User: This minibinder is designed against transcription factor E from the Asgard archaea. How does it sit?

Target: MSPKVDDELFLNIVRILVGDEAVTIVSLLGSKPEATDEELATKLEIKLNIVRKILYKLYDYHLAVFRRIRDKRTGWFVYFWKLNPERIGDLVNNKKRAVLHKLKERLDYEKEHVFYQCLNGCPRFTFEDAMEISFNCPKCSTALENISNESIIEILEFNVEILEHDLK

Starting design: QKFDKEEEKELKKLRKEVFKAQRKLKKKKEGGKDEFSEEELKKFRNLMFLFLLALDQNPDLEKKFWDKLDSEVKEYK

Structure prediction before any mutation:
């Protein structure tokens, strides 16, 4: 199942990957077969150089393509942009796989280490790192004590399960 | 490297929403009400994915998040 251009999830992905102004560009571009960068800039009241930067970022993500035509009267190229909706689902799935991989790596890290922390809310340390500082917190000088990370593991395991649902 | 103020704002919003959703799930588990609607689960999946995607785009913000997660999980004890 591929998300559509006006899908709230897809638009939030665009906001994260490219920025807020990219959302308005994508929304307008998705409502038309194609548009020039000048048309987008004028209609959305966005500086042309910003529109161009955003369009090339979308191009790099394979979300937009262009064709160019030389204007016979002026000799200048005109760029016509359109969205590439067939690649939206691929981008979403690839990014889901990438973030799931990072989450599983953090989960493995949490399962493979024992942690120590002072009682004053300073950052925690692995056993190995705590040994290097003689179990004394470098910020507050109080002793580091063994702490459970079972709650973190439970949260990470739930998040892995939730994200894997979309990819199976 | 300087990070975008908009990216930081978006990360803070997502972090709050993720934290709130996870507290709800923990309370439902503890209260014996562990049934979630498909709509709630879809919302959690999308929210978590968007949050992790935002972290992937900014390694400095990712480190800040993971450091803070340890602190916030302790508040549940």
């Amino acid at each position: 199942m591929s998300p559509k251009v006006d899908d709230e999830l897809f638009l939030n992905i665009v906001r994260i990957l490219v920025g807020d102004e990219a959302v308005t560009i994508v929304s307008l571009l998705g409502s038309k077969p194609e548009a020039t960068d000048e048309e987008l800039a004028t209609k959305l009241e966005i500086k042309l150089n910003i529109v161009r930067k955003i369009l090339y970022k979308l191009y790099d993500y394979h979300l937009a393509v262009f064709r160019r035509i030389r204007d016979k009267r002026t000799g200048w190229f005109v760029y016509f942009w359109k969205l590439n909706p067939e690649r939206i689902g691929d981008l979403v799935n690839n990014k889901k796989r990438a973030v799931l991989h990072k989450l599983k790596e953090r989960l493995d890290y949490e399962k493979e280490h024992v942690f120590y922390q002072c009682l004053n809310g300073c950052p925690r340390f692995t056993f190995e790192d705590a040994m290097e500082i003689s179990f004394n917190c470098p910020k507050c000088s109080t002793a580091l004590e063994n702490i459970s990370n079972e709650s973190i593991i439970e949260i990470l395991e739930f998040n892995v399960e939730i994200l894997e649902h979309d990819l199976k | 490297q300087k990070f975008d103020k908009e990216e930081e704002k978006e990360l803070k919003k997502l972090r709050k929403e993720v934290f709130k959703a996870q507290r709800k799930l923990k309370k439902k588990k503890e209260g014996g009400k562990d049934e979630f609607s498909e709509e709630e689960l879809k919302k959690f999946r999308n929210l978590m994915f968007l949050f992790l995607l935002a972290l992937d785009q900014n390694p400095d913000l990712e480190k800040k998040f993971w450091d803070k997660l340890d602190s916030e999980v302790k508040e549940y004890k």

Model: All structures and binding effects here are computed, not measured. The binder has three helices. Helix 2 lays F49, L50 and L53 on a hydrophobic patch around target L9, I13 and I16. Helix 1 touches target F158, while helix 3 reaches target R106, R124 and I155.

User: What does L25E/F44N/N46L/D70N do? L25 rests on target F158, F44 grazes target I162, N46 meets target L9, and D70 pairs with target R124.

Model: It brings a large predicted loss and is dropped. E25 and L46 keep the old neighbours, N44 has no steady partner, and N70 moves to target I147 and I152. Losing a salt bridge and two hydrophobic side chains may both matter.

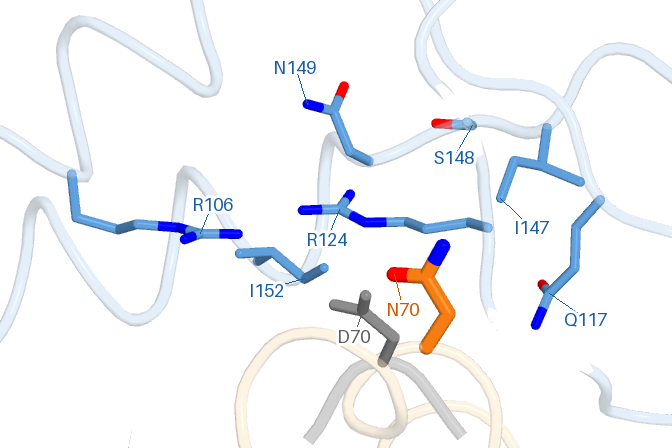
D70N near target R124, I147 and I152, with the old side chain gray, the new one orange and target residues blue. Dashes in these pictures mark polar contacts in a single prediction; a bond that most other predictions lack is treated as absent in the text.

User: And R45T? R45 lies against target I162 and H165 and forms a salt bridge with target D166.

Model: Predicted affinity increases greatly, making this the working design. T45 packs against target I162, L163 and D166. A compact side chain probably fits here well enough to outweigh the lost charge pair.

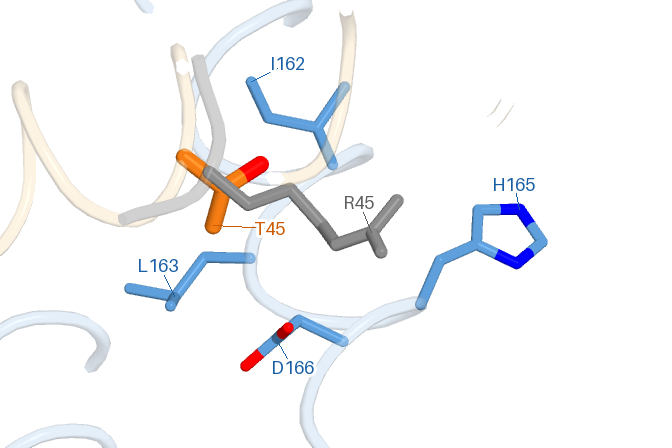
R45T beside target I162, L163, H165 and D166.

User: What about F49E/L50I/L53E/W66Y? The first three cover the patch around target I13 and I16, and W66 lies on target R106 and L156.

Model: This is expected to be a far weaker binder, with no reliable pose, so it is discarded. Burying two carboxylates in a hydrophobic patch is a likely cause, though neither is tested alone.

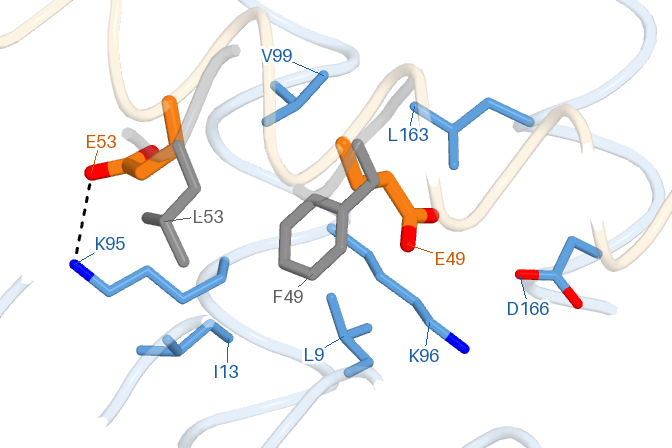
F49E and L53E with target L9, I13, K95 and V99.

User: How does K42Q/L52F/V73I fare? K42 brushes target D166, L52 touches target V99 and L103, and V73 meets target S151, I152 and I155.

Model: It gives a predicted gain and becomes the working design. Q42 remains peripheral, F52 sits on target V99, and I73 on target I152 and I155. Larger hydrophobic side chains may fill the space better, but no single mutation can take the credit. Elsewhere, binder K29 reaches target F158, and binder E38 and T45 hydrogen-bond to target H165 and K96, respectively.

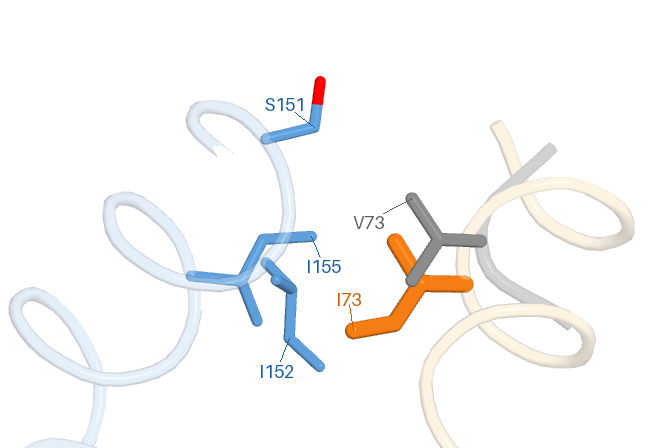
V73I beside target S151, I152 and I155.

User: What if F52H replaces that phenylalanine on target V99?

Model: Predicted affinity decreases, so F52 stays. H52 touches target V99 and L103, but its polar ring probably suits these hydrophobic neighbours less well.

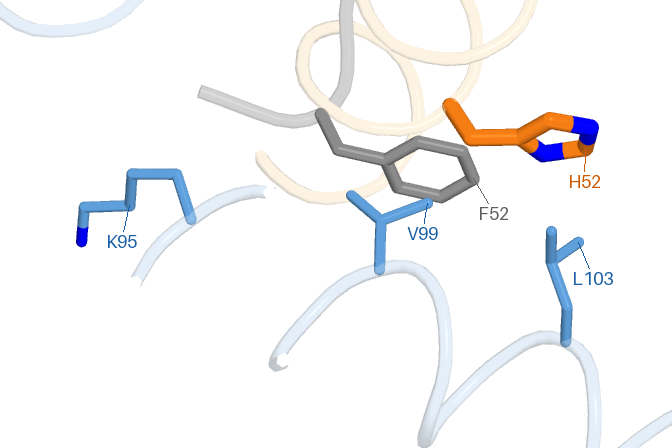
F52H near target K95, V99 and L103.

User: D56 forms salt bridges with target K95 and K102. What does D56E do?

Model: Predicted affinity is about the same, and D56 is kept. E56 pairs only with target K95, so retaining the negative charge may be enough.

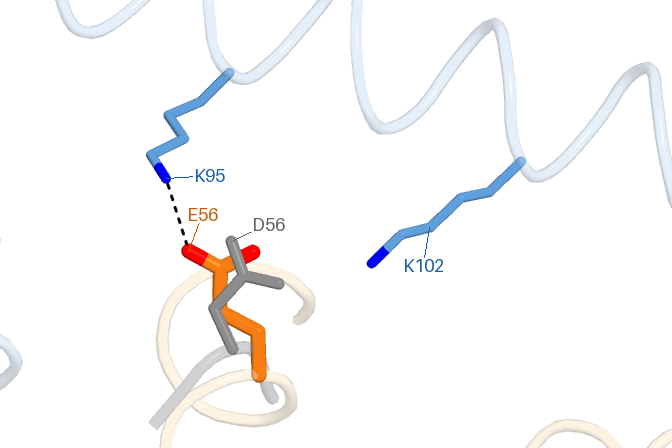
D56E with target K95 and K102.

User: And Q42Y/N46W/Q57Y? Q42 and Q57 make only glancing contacts, while N46 touches target L9 and hydrogen-bonds to target K96.

Model: The predicted loss is large, and the design is set aside. No dependable pose emerges. Three bulky rings may crowd helix 2 off the target.

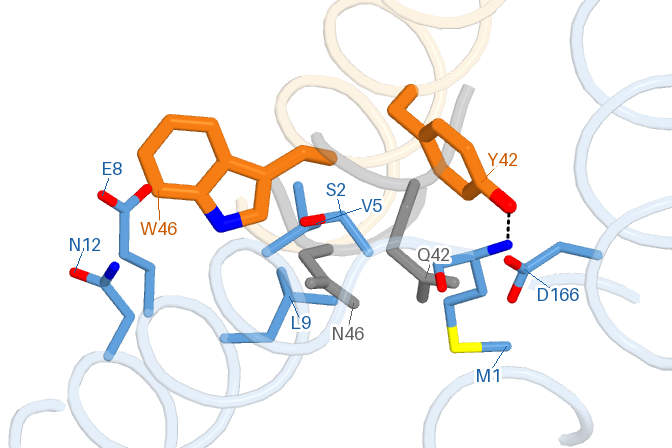
N46W and Q42Y with target E8, L9, N12 and D166.

User: What about L25Y/K26R/D56H/E62Q? L25 touches target F158, K26 pairs with target E154, and both acids pair with target K102, D56 also with K95.

Model: A weaker binder is expected, so the working design stands. Y25 and R26 keep their partners, but H56 merely packs against target V99 and K102, and Q62 hardly reaches that lysine. The missing salt bridges are a plausible cause.

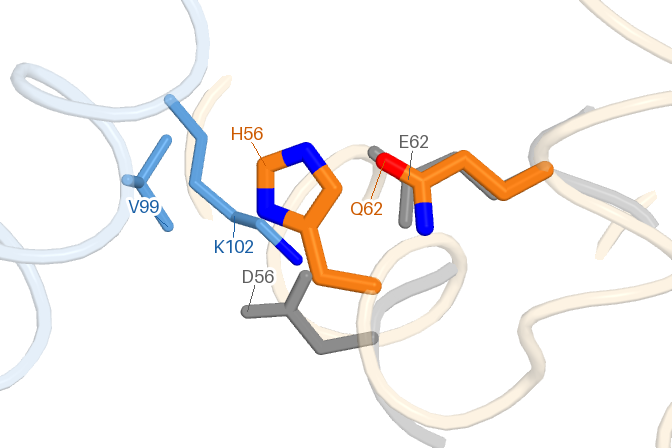
D56H and E62Q near target V99 and K102.

User: How about E38S/T45H/D56K/E62W? E38 hydrogen-bonds to target H165, T45 to target K96 and D166, and D56 and E62 pair with target lysines.

Model: Predicted affinity decreases sharply, and none of these is kept. The binder shifts: S38 loses steady contact, H45 retains only target I162, and K56 and W62 lie against target K102. Like charges now meet there, which probably compounds the lost hydrogen bonds.

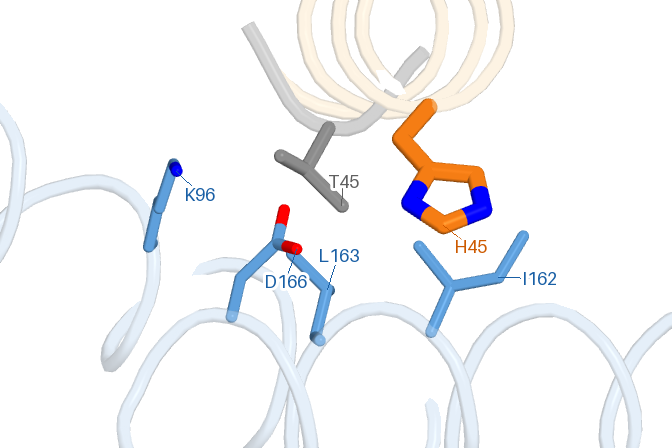
T45H with target K96, I162, L163 and D166.

User: Q22 packs against target F158. What happens with Q22R?

Model: It gives a predicted loss, so Q22 remains. R22 lies on target I155 instead. The contacts made by binder K29 and E38 disappear, but they also do so with unrelated mutations, leaving the cause unclear.

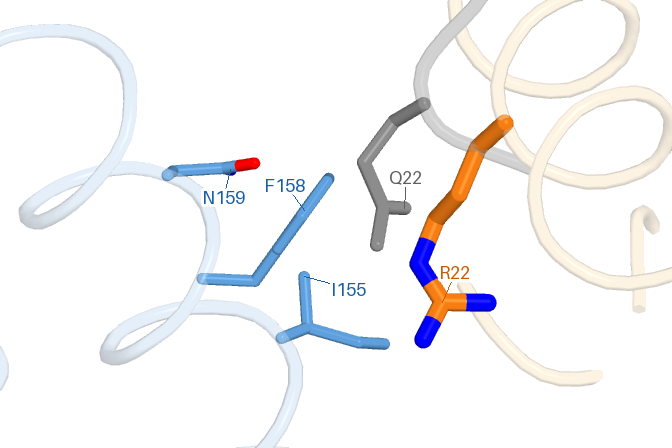
Q22R near target I155, F158 and N159.

User: And L50F/Q57E/W66F? L50 touches target L9, N12 and I16, Q57 skims target I16, and W66 lies along target K102, L103 and R106, with a backbone hydrogen bond to R106.

Model: This is expected to be a much weaker binder and is not carried forward. In a shifted pose, F50 keeps only target I16, E57 has no stable partner, and F66 meets target R106, I152 and L156. Changing side-chain shapes on two helices may spoil their joint fit.

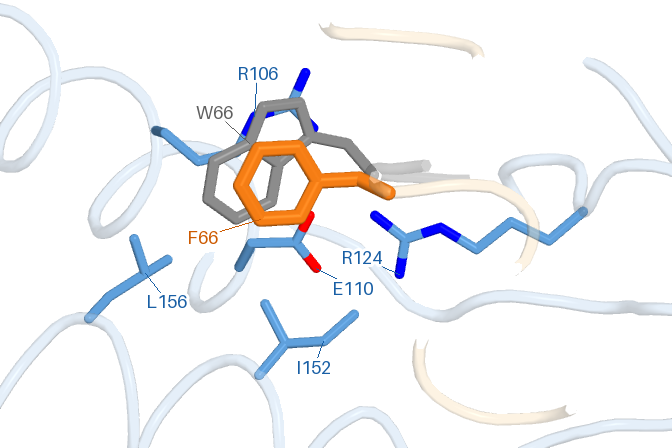
W66F with target R106, I152 and L156.

User: K74 hydrogen-bonds to target Q117. What does K74E do?

Model: There is essentially no predicted change, and K74 stays. E74 hydrogen-bonds to target S151 instead, suggesting that this position accepts either charge.

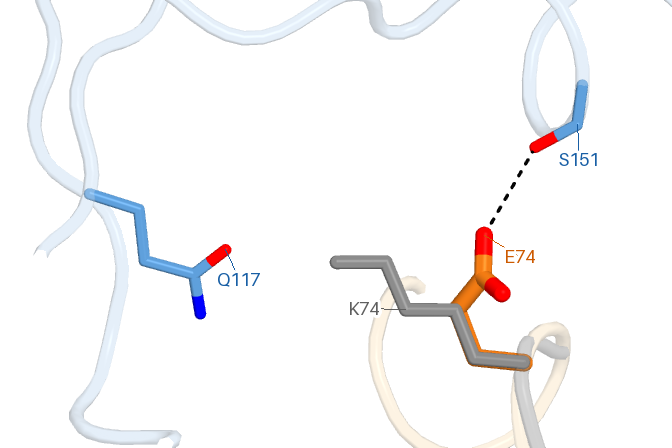
K74E with target Q117 and S151.

User: What about F49L? F49 contacts target L9, I13, L91, V92, K95 and K96.

Model: Predicted affinity holds roughly level, and the working design keeps F49. L49 still reaches target I13, V92, K95 and K96, so hydrophobic character seems more important than a ring.

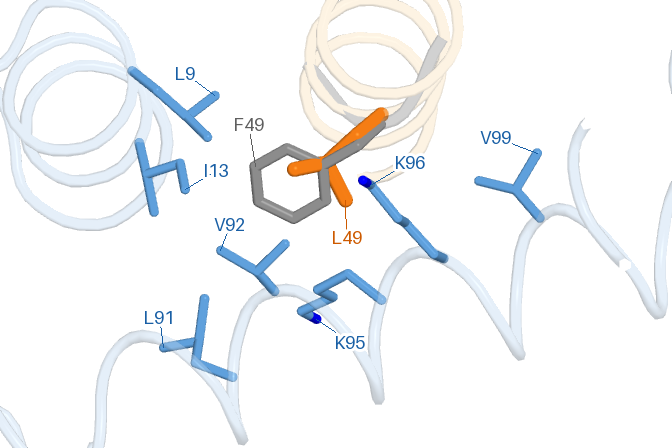
F49L among target I13, V92, K95 and K96.

User: How does E10M/Q22R/L25Y/L53F fare? E10 has no steady partner, Q22 and L25 touch target F158, and L53 covers target I13, I16 and L17.

Model: The result is a predicted loss, and it is dropped. M10 grazes target R15 and I16, R22 moves to target I155, Y25 stays put, and F53 adds target K95 and V99. Q22R is unfavorable alone and may account for this, so the effect of F53 remains open.

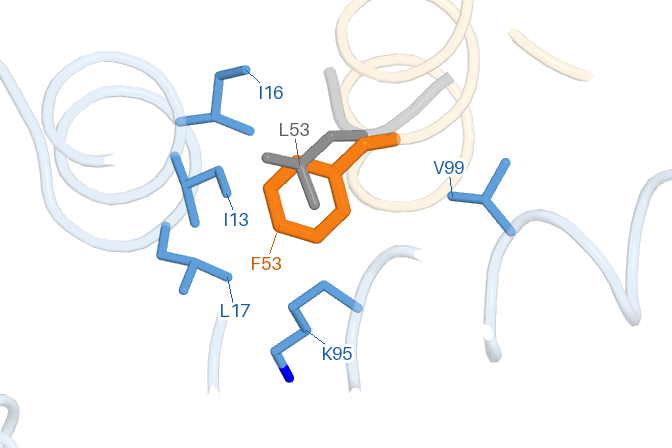
L53F among target I13, I16, L17, K95 and V99.

User: And D4T/F19M/A54K/L61Y? Of these, only A54 steadily touches the target, at I16.

Model: This is expected to be a stronger binder and becomes the working design. K54 still packs on target I16, and the other three make no lasting contact. Binder Q57 gains a hydrogen bond to the backbone of target I16, and binder I73 reaches target S151. A subtle reseating may help, but the contacts do not single out a mutation.

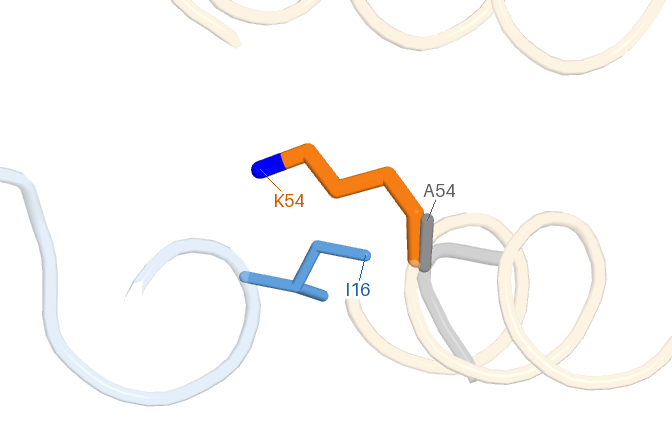
A54K beside target I16.

User: Which design is best overall?

Model: That one, with a large predicted gain over the start and a confidently modelled interface. It carries D4T/F19M/K42Q/R45T/L52F/A54K/L61Y/V73I.

Final design: QKFTKEEEKELKKLRKEVMKAQRKLKKKKEGGKDEFSEEELQKFTNLMFLFFLKLDQNPDYEKKFWDKLDSEIKEYK

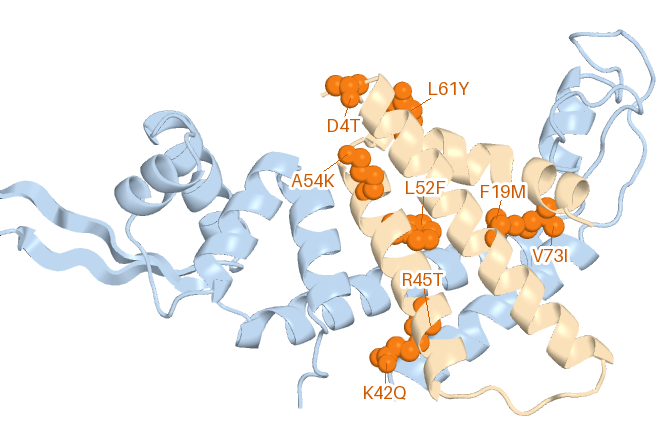
The final complex, with the target pale blue, the binder pale orange and side chains that differ from the start as orange spheres.

User: What does this target want from a binder?

Model: The predictions favor a hydrophobic face on helix 2, with F or L at 49, L50 and L53 covering the patch around target I13 and I16, and F rather than H at 52 against target V99. At binder position 45, compact threonine is strongly preferred to arginine beside target L163 and D166.

Around that core, the best design holds Q22 and L25 on target F158, W66 on target R106, and I73 on target I152 and I155. Acids at binder 56, 62 and 70 complement target K95, K102 and R124, while position 74 tolerates either charge.

The predictions disfavor arginine at binder 22. Judging less certainly from combined mutations, they also argue against burying charges at 49 and 53, removing the acids that face target lysines, and adding bulky rings together at 42, 46 and 57.